Designing a minibinder against a MazG catalytic core domain

The surface this binder covers is a helical face, with flanking loops, on the NTP pyrophosphohydrolase MazG putative catalytic core domain-containing protein from the Parcubacteria group. Aromatic rings and leucines alternate with polar and acidic side chains along it, and the loops add charges at either end.

The target sequence is: MTKNKTQIEKLAEKARLVIKKYQEQYPETKMDRDYLPFKITEEWGECLQVYLMLTDRGRQKGKTKKEIQELLADEFADVFAYLLVFAENEGVDLPKTLTKKWFKYLKNKKP

The starting design, a 94-residue minibinder, is: SREAAADLALQLEYRLNQEVVGYLRRYRDGPRAVRRRGEEPSPLAEARRAHRIYLRFLRELARAMDPSYPPAEQMRRARAAFRRAQRRLRRVQQ

Here is the predicted structure of the unmutated complex.
């Protein structure tokens, strides 16, 4: 029997399906092994641009702070979705690795 | 100040990111290159080189922003890392 899927695994599955649908819509787009790390780099730049706008270090483009915060959430979602799929494609178990590398510092408190 | 140094580091990261992304998009969204005998496809090779330069810059920037350095030195080192990355990028262009 397979294990129950974590929330991270469920999100990665959904993100993969969206990328597959995008590939079907745009078959000329090259989606080789470098596609995902290149997309992560691109979307991170978009996220940084919005962060600079939000912190008064970039042009506001006529948007309110609330609108800029909504854009930031959009860019985080883009970066995160591509990162989830990239990790899964490369065989990385994110929940396990996070527990080992990060959550271990929560020792003697609930895991 | 430490805030000014962090601001500079973020702005330099974004600036280099935008230069690099141009190469990544040219490969991804450009026409499929016709390979000549014995040649690497130029757009892919350029995208890979530009991407490596960006990743190297991120490592150098992280070293520049070591908390043990005074903010003025962090800024000096961050600018130096950025200039090195730009020089490397110029060698990617045809």
């Amino acid at each position: 029997m397979t294990k129950n899927k974590t929330q991270i695994e469920k999100l990665a599955e959904k993100a993969r399906l969206v990328i597959k649908k995008y590939q079907e819509q745009y078959p000329e787009t090259k989606m080789d092994r470098d596609y995902l790390p290149f997309k992560i780099t691109e979307e991170w730049g978009e996220c940084l641009q919005v962060y600079l706008m939000l912190t008064d270090r970039g042009r506001q483009k006529g948007k309110t702070k609330k609108e800029i915060q909504e854009l930031l959430a959009d860019e985080f979602a883009d970066v995160f979705a591509y990162l989830l799929v990239f990790a899964e494609n490369e065989g990385v178990d994110l929940p396990k690795t996070l527990t080992k590398k990060w959550f271990k510092y929560l020792k003697n408190k609930k895991p | 100040s430490r805030e000014a140094a962090a601001d500079l580091a973020l702005q330099l990261e974004y600036r280099l990111n935008q230069e690099v992304v141009g190469y990544l998009r040219r490969y991804r969204d450009g026409p499929r290159a016709v390979r000549r005998r014995g040649e690497e496809p130029s757009p892919l090779a350029e995208a890979r080189r530009a991407h490596r330069i960006y990743l190297r810059f991120l490592r150098e920037l992280a070293r520049a922003m070591d908390p043990s350095y005074p903010p003025a030195e962090q800024m000096r080192r961050a600018r130096a890392a950025f200039r090195r990355a730009q020089r490397r990028l110029r060698r990617v262009q045809q």

Every structure and binding outcome here is computed rather than measured.

Helix 1 of the binder runs along this face, from the target's Arg57 and Leu52, past Trp44 and Glu42, to Tyr35 and the Lys30 loop. Helix 3 lies alongside, over the target's Asp34, Pro37, Phe38 and Thr41. Each trial mutates the current lead, the best binder so far, and is judged against it.

The first trial, Arg28→Tyr, leaves predicted binding about the same. This helix 1 arginine forms a salt bridge with the target's Glu42 but sits near the like charge of Lys39. Tyrosine hydrogen-bonds to that glutamate and lies against the target's Tyr35, Phe38 and Lys39. Gains and losses may cancel, and the starting design remains the current lead.

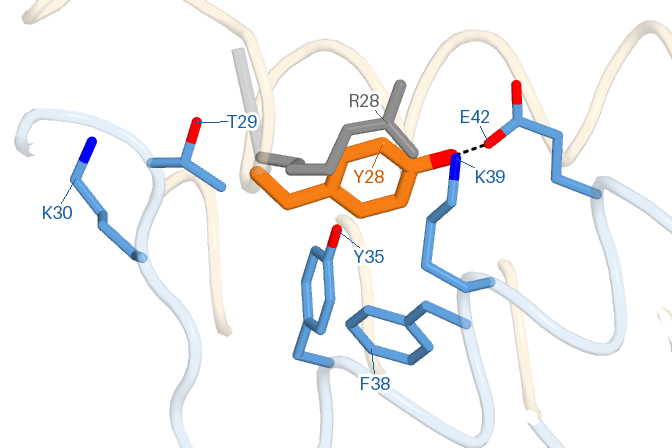
Arg28→Tyr, with the old side chain in gray, the new one in orange, and target residues including Tyr35, Phe38, Lys39 and Glu42 in blue. These views use one predicted model apiece and draw its polar contacts as dashes; a bond that most other predictions lack is treated as absent in the text.

With Gln18→Met, predicted binding is again unchanged. Neither side chain at this helix 1 position keeps a steady contact with the target, and glutamine stays.

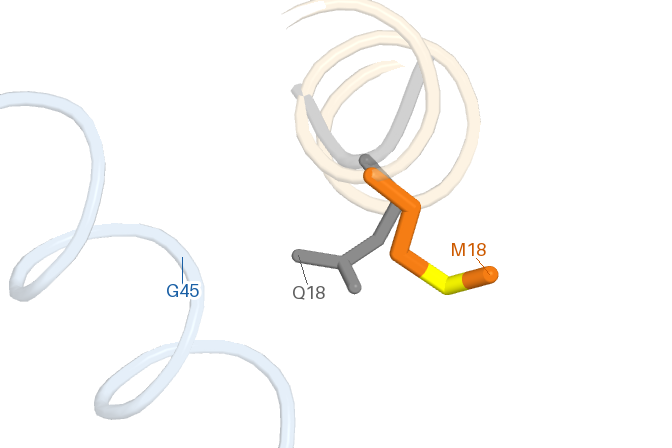
Gln18→Met, with the target's Gly45.

Glu13→Ser/Asn17→Arg/Leu24→Met is predicted to bind more weakly. In the current lead, Glu13 hydrogen-bonds to the target's Trp44, Asn17 to the backbone of its Thr41, and Leu24 rests against its Phe38 and Thr41. The variant cannot be placed reliably, so its contacts are unknown, and none of these helix 1 mutations can be singled out.

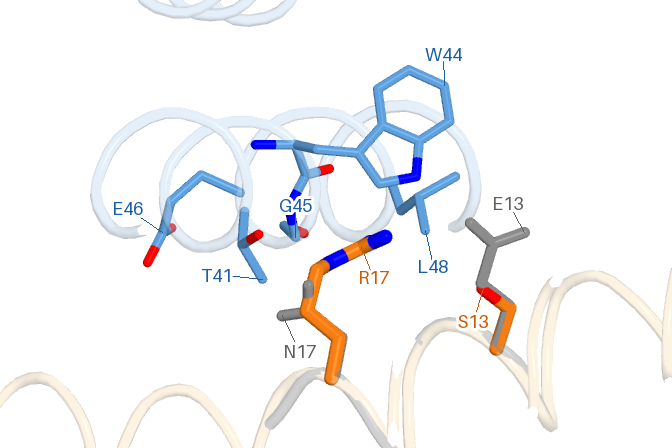
Asn17→Arg and Glu13→Ser laid onto the earlier design's pose, with the target's Thr41, Trp44 and Leu48.

Gln11→Asn makes no appreciable difference to the prediction. Glutamine leans on the target's Leu52, while the shorter amide only grazes Leu52 and Arg57, which suggests that this packing contributes little. The mutation is not kept.

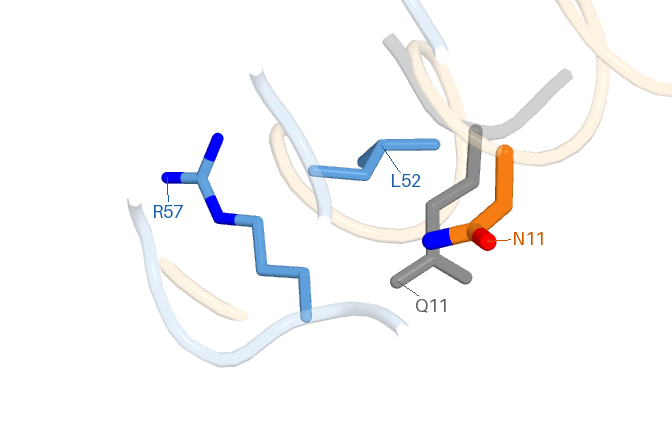
Gln11→Asn, with the target's Leu52 and Arg57.

Gln11→Arg/Glu13→Tyr/Tyr14→His gives a design expected to bind more weakly. Besides changing two positions already described, it removes a tyrosine that lies across the target's Gly45, Gln49 and Leu52 and hydrogen-bonds to Gln49. Glycine leaves room for a ring to approach a helix closely, and that fit may be disturbed, but the new pose is too uncertain to tell.

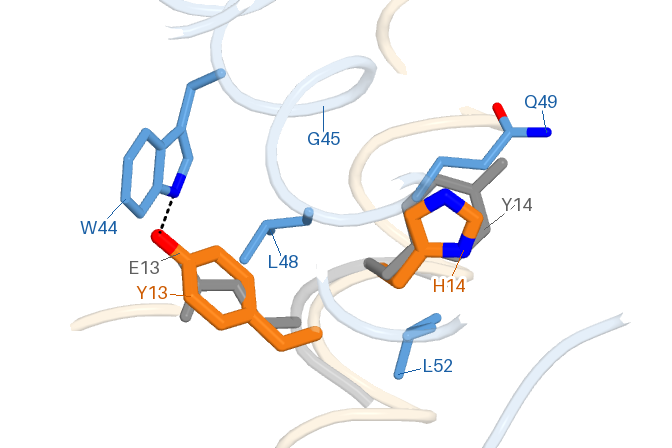
Tyr14→His and Glu13→Tyr, with the target's Trp44, Gly45, Leu48, Gln49 and Leu52.

After Leu10→Ala, modelled binding holds steady. The leucine's contact with the target's Tyr51 disappears, and alanine merely brushes its Leu48 and Leu52. Bulk seems dispensable here, though the current lead keeps leucine.

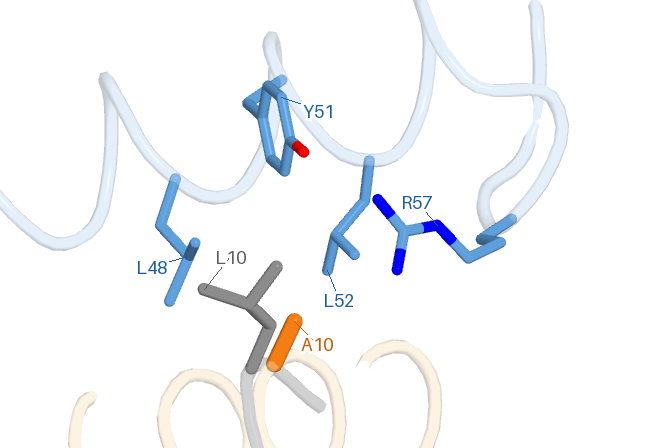
Leu10→Ala, with the target's Leu48, Tyr51 and Leu52.

His51→Leu is predicted to bind more weakly. From helix 3, the histidine fits against the target's Pro37, Phe38 and Thr41 and hydrogen-bonds to the threonine. Leucine offers neither a flat ring nor a polar group, a plausible cause, although there is no dependable model of the new complex.

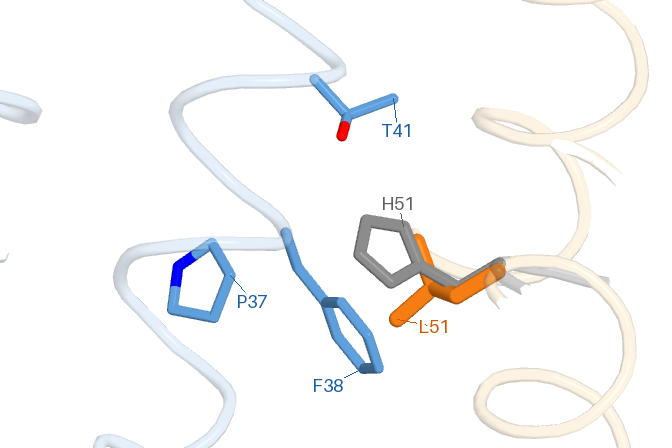
His51→Leu laid onto the earlier design's pose, with the target's Pro37, Phe38 and Thr41.

For Val21→His/Gly30→Ile/Arg32→Asp, the prediction is weaker binding. The binder's Val21 touches the target's Glu42, while its loop residue Gly30 and helix 2 residue Arg32 hold the target's Lys30 by a backbone hydrogen bond and by packing, respectively. Crowding or a stiffer loop could be responsible, but the variant's position is unresolved.

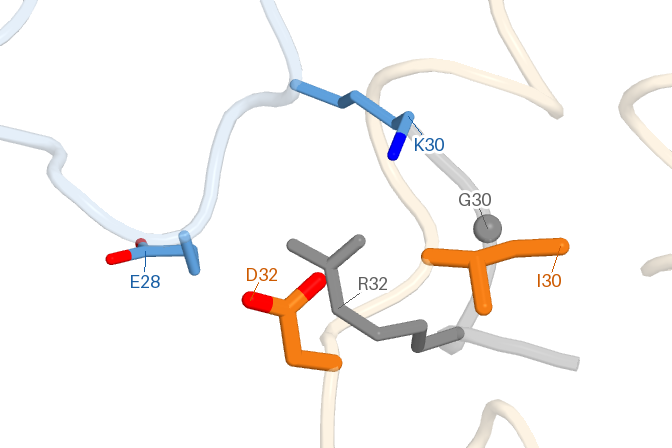
Arg32→Asp and Gly30→Ile, with the target's Glu28 and Lys30.

Asp7→Thr is predicted to bind more tightly. Near the start of helix 1, aspartate forms a salt bridge with the target's Arg57; threonine makes a hydrogen bond instead and stays against the arginine. A neutral side chain may cost less to strip of water, though the contacts alone do not explain the gain. This design becomes the current lead.

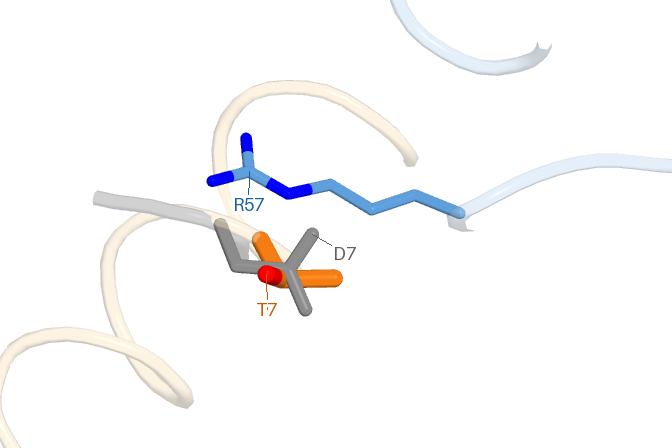
Asp7→Thr, with the target's Arg57.

Leu10→Thr/Tyr14→Trp/Gly30→Gln weakens predicted binding. Threonine touches the target's Leu52, where leucine reaches Leu48 and Tyr51. Tryptophan still covers the target's Gly45, Leu48 and Gln49 but loses Leu52 and the Gln49 hydrogen bond. The backbone bonds from binder positions 27 and 30 to the target's Lys30 also go. Any of these losses could contribute.

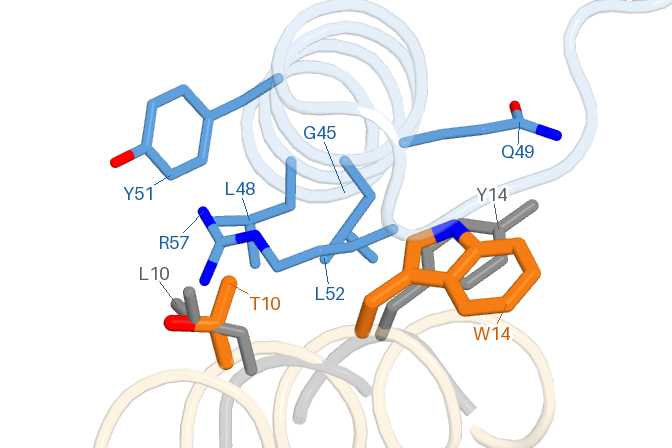
Tyr14→Trp and Leu10→Thr, with the target's Gly45, Leu48, Gln49, Tyr51 and Leu52.

Leu58→Arg comes out level with the current lead in predicted binding. This helix 3 leucine has no lasting target contact, and even the longer arginine only skims the target's Trp44. Leucine is retained.

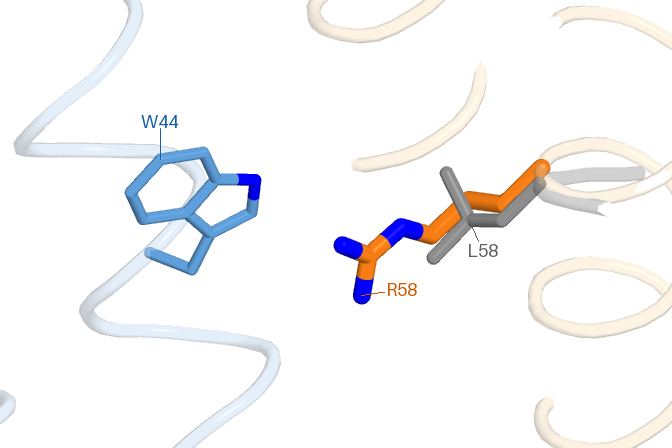
Leu58→Arg, with the target's Trp44.

Glu13→Arg/Leu24→Phe/Arg28→Gln is predicted to bind far more weakly. Arginine cannot accept a hydrogen bond from the target's Trp44 as glutamate can, phenylalanine may crowd the target's Phe38 and Thr41, and glutamine cannot form a salt bridge with its Glu42. These remain inferences, since the mutations come together and yield no trustworthy pose.

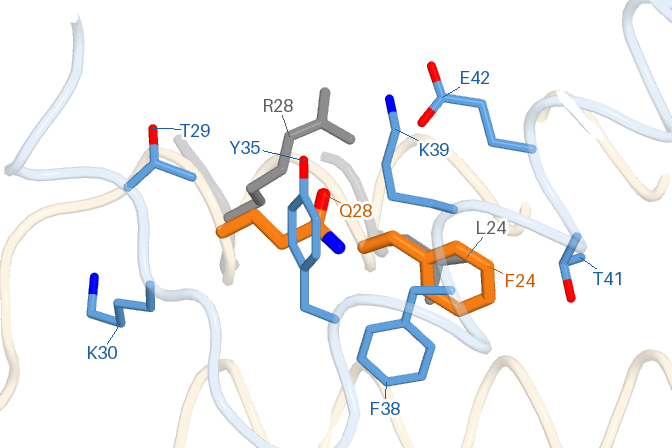
Arg28→Gln and Leu24→Phe, with the target's Tyr35, Phe38, Lys39, Thr41 and Glu42.

Arg28→Met/Arg32→Glu/Tyr69→Leu is predicted to bind more tightly. Methionine settles against the target's Tyr35, Phe38 and Lys39 without charge repulsion, and its backbone hydrogen-bonds to that of the target's Lys30. The binder's Glu32 scarcely reaches that lysine, and its Leu69, in a loop, has no steady target contact. The binder's Tyr27 loses its backbone bond to the lysine but gains contact with the target's Phe38. Methionine is a tempting explanation, yet it is not tested alone, and tyrosine covers the same patch without benefit. All three mutations enter the current lead.

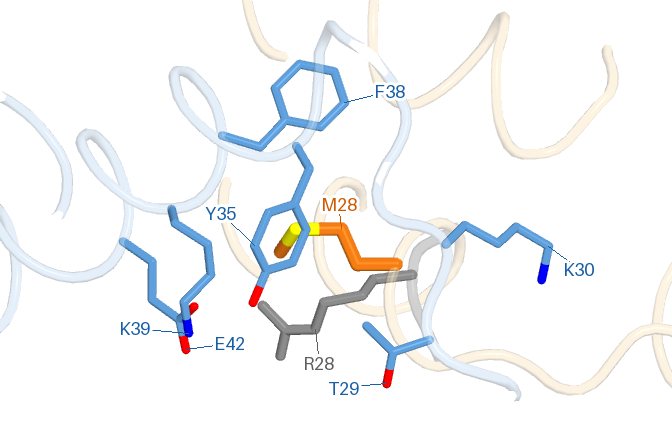
Arg28→Met, with the target's Lys30, Tyr35, Phe38, Lys39 and Glu42.

With Leu10→Met/Gln11→Leu/Leu24→Val, the design is expected to bind more weakly. Methionine keeps the target's Tyr51 but loses Leu48. The new leucine touches the target's Leu52, giving up a hydrogen bond that glutamine now makes to the backbone of its Arg57. Valine reaches the target's Phe38 but not Thr41. Several small losses may add up.

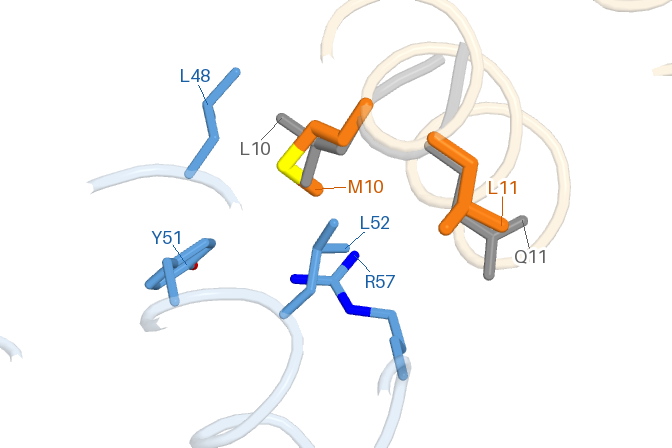
Leu10→Met and Gln11→Leu, with the target's Leu48, Tyr51, Leu52 and Arg57.

Gln18→Leu has no clear effect on predicted binding. Glutamine makes only glancing contact with the target's Glu46, and leucine finds no steady partner, much like methionine earlier. It is not carried forward.

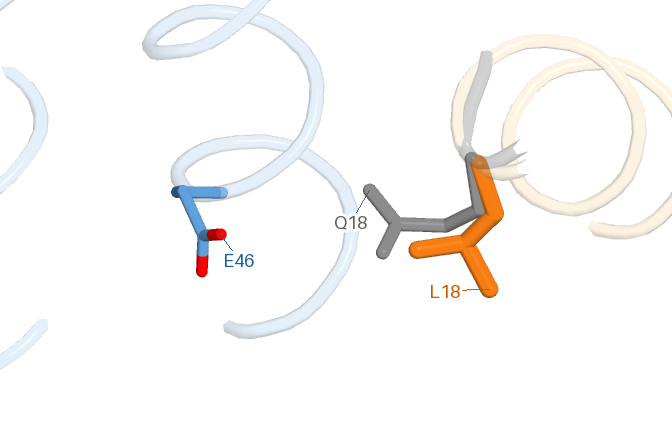
Gln18→Leu, with the target's Glu46.

Pro43→Thr is predicted to bind far more tightly. Neither residue at this loop position holds a contact with the target. Elsewhere, the binder's Arg36 in helix 2 gains a salt bridge with the target's Glu28, and the binder's Arg35 no longer sits near the like charge of the target's Lys30. The binder's Gly30 loses its bond to that lysine, and His51 its contact with the target's Pro37. Removing proline's backbone constraint may let helix 2 settle more favorably. The current lead now includes this mutation.

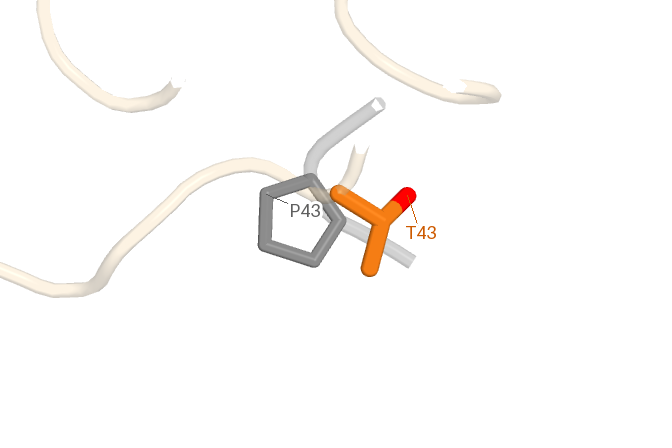
Pro43→Thr, with no target residue close enough to be drawn.

Glu13→Tyr leads to weaker predicted binding. Tyrosine keeps the hydrogen bond to the target's Trp44 and the contact with Leu48, and adds packing against the tryptophan, so the contacts offer no simple explanation. The binder's neighboring Tyr14 does lose the target's Leu48, perhaps because the adjacent rings compete for room.

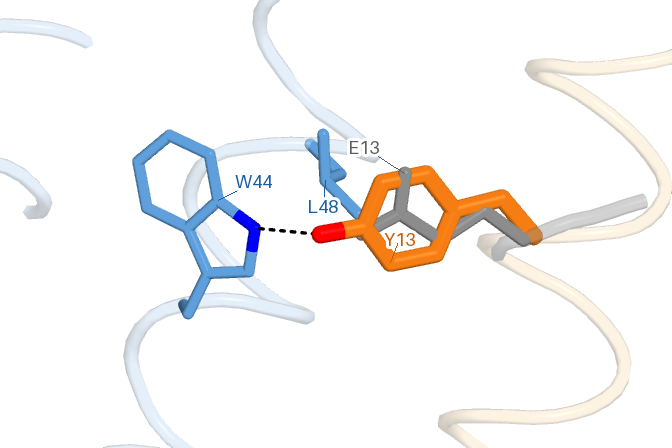
Glu13→Tyr, with the target's Trp44 and Leu48.

Arg25→Gln is predicted to bind about as well as the current lead. The helix 1 arginine forms salt bridges with the target's Glu42 and Glu46, whereas glutamine lies against Glu42 and hydrogen-bonds to it. A neutral donor appears sufficient, but arginine stays.

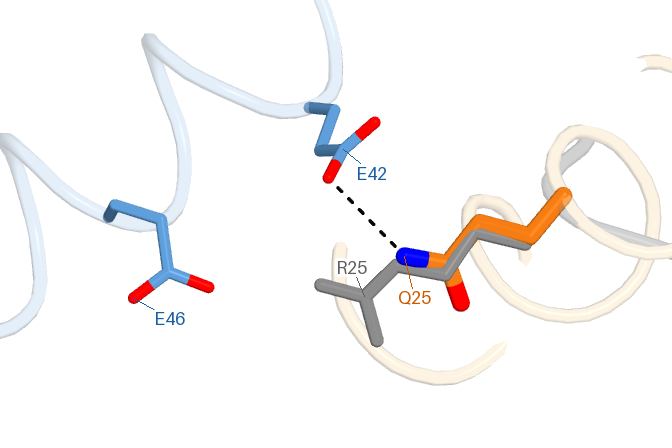
Arg25→Gln, with the target's Glu42 and Glu46.

Leu24→Pro is predicted to bind far more weakly. Proline keeps contact with the target's Phe38 but loses Thr41, and farther along, the binder's Tyr14 comes away from the target's Leu48 and Leu52. Lacking an amide hydrogen, proline probably distorts helix 1, which would explain changes at that distance.

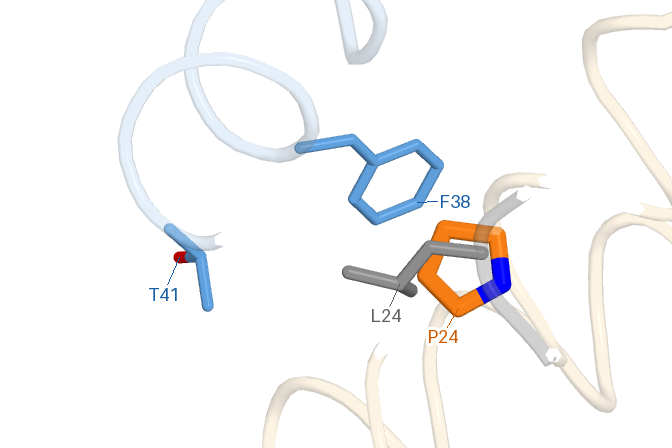
Leu24→Pro, with the target's Phe38 and Thr41.

The best design overall carries Asp7→Thr/Arg28→Met/Arg32→Glu/Pro43→Thr/Tyr69→Leu. It is predicted to bind far more tightly than the starting design, and its interface is modelled with confidence.

Its sequence is: SREAAATLALQLEYRLNQEVVGYLRRYMDGPEAVRRRGEEPSTLAEARRAHRIYLRFLRELARAMDPSLPPAEQMRRARAAFRRAQRRLRRVQQ

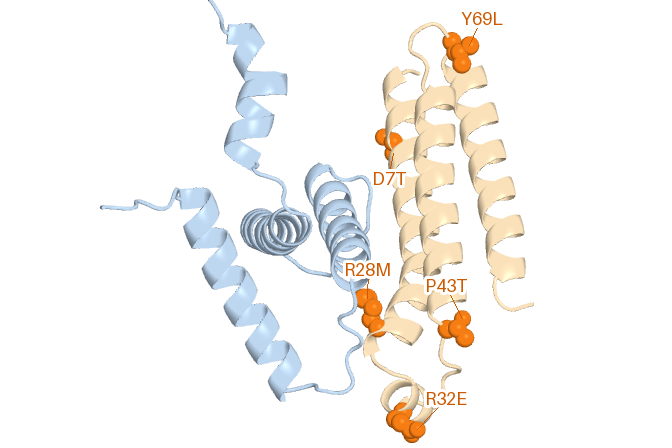
The whole final complex, with the target in pale blue, the binder in pale orange and side chains that differ from the start as orange spheres.

Against this target, the predictions favor an unbroken helix 1, with helix 3 helping to enclose the target's Phe38 and Thr41. On the binder, that means leucine at 24 and a polar ring, histidine, at 51, supported by Tyr27, Ala47 and Tyr54, which are untested. Glutamate is preferred to tyrosine at 13, opposite the target's Trp44. The binder's Tyr14 and Asn17 supply a ring and hydrogen bonds that look worth keeping, although they are changed only in combinations.

Toward the edges, the predictions favor a small neutral hydrogen-bonding residue at binder position 7 and threonine over proline at 43, where Arg36 can then pair with the target's Glu28. They also favor an uncharged, flexible methionine at 28, at least alongside the binder's Glu32 and Leu69. Salt bridges from positions 7, 25 and 28 appear replaceable, and the single mutations tried at 10, 11, 18 and 58 matter little. The things to avoid are proline within helix 1, a purely aliphatic replacement for His51, and changing several of the central helix 1 contacts at once.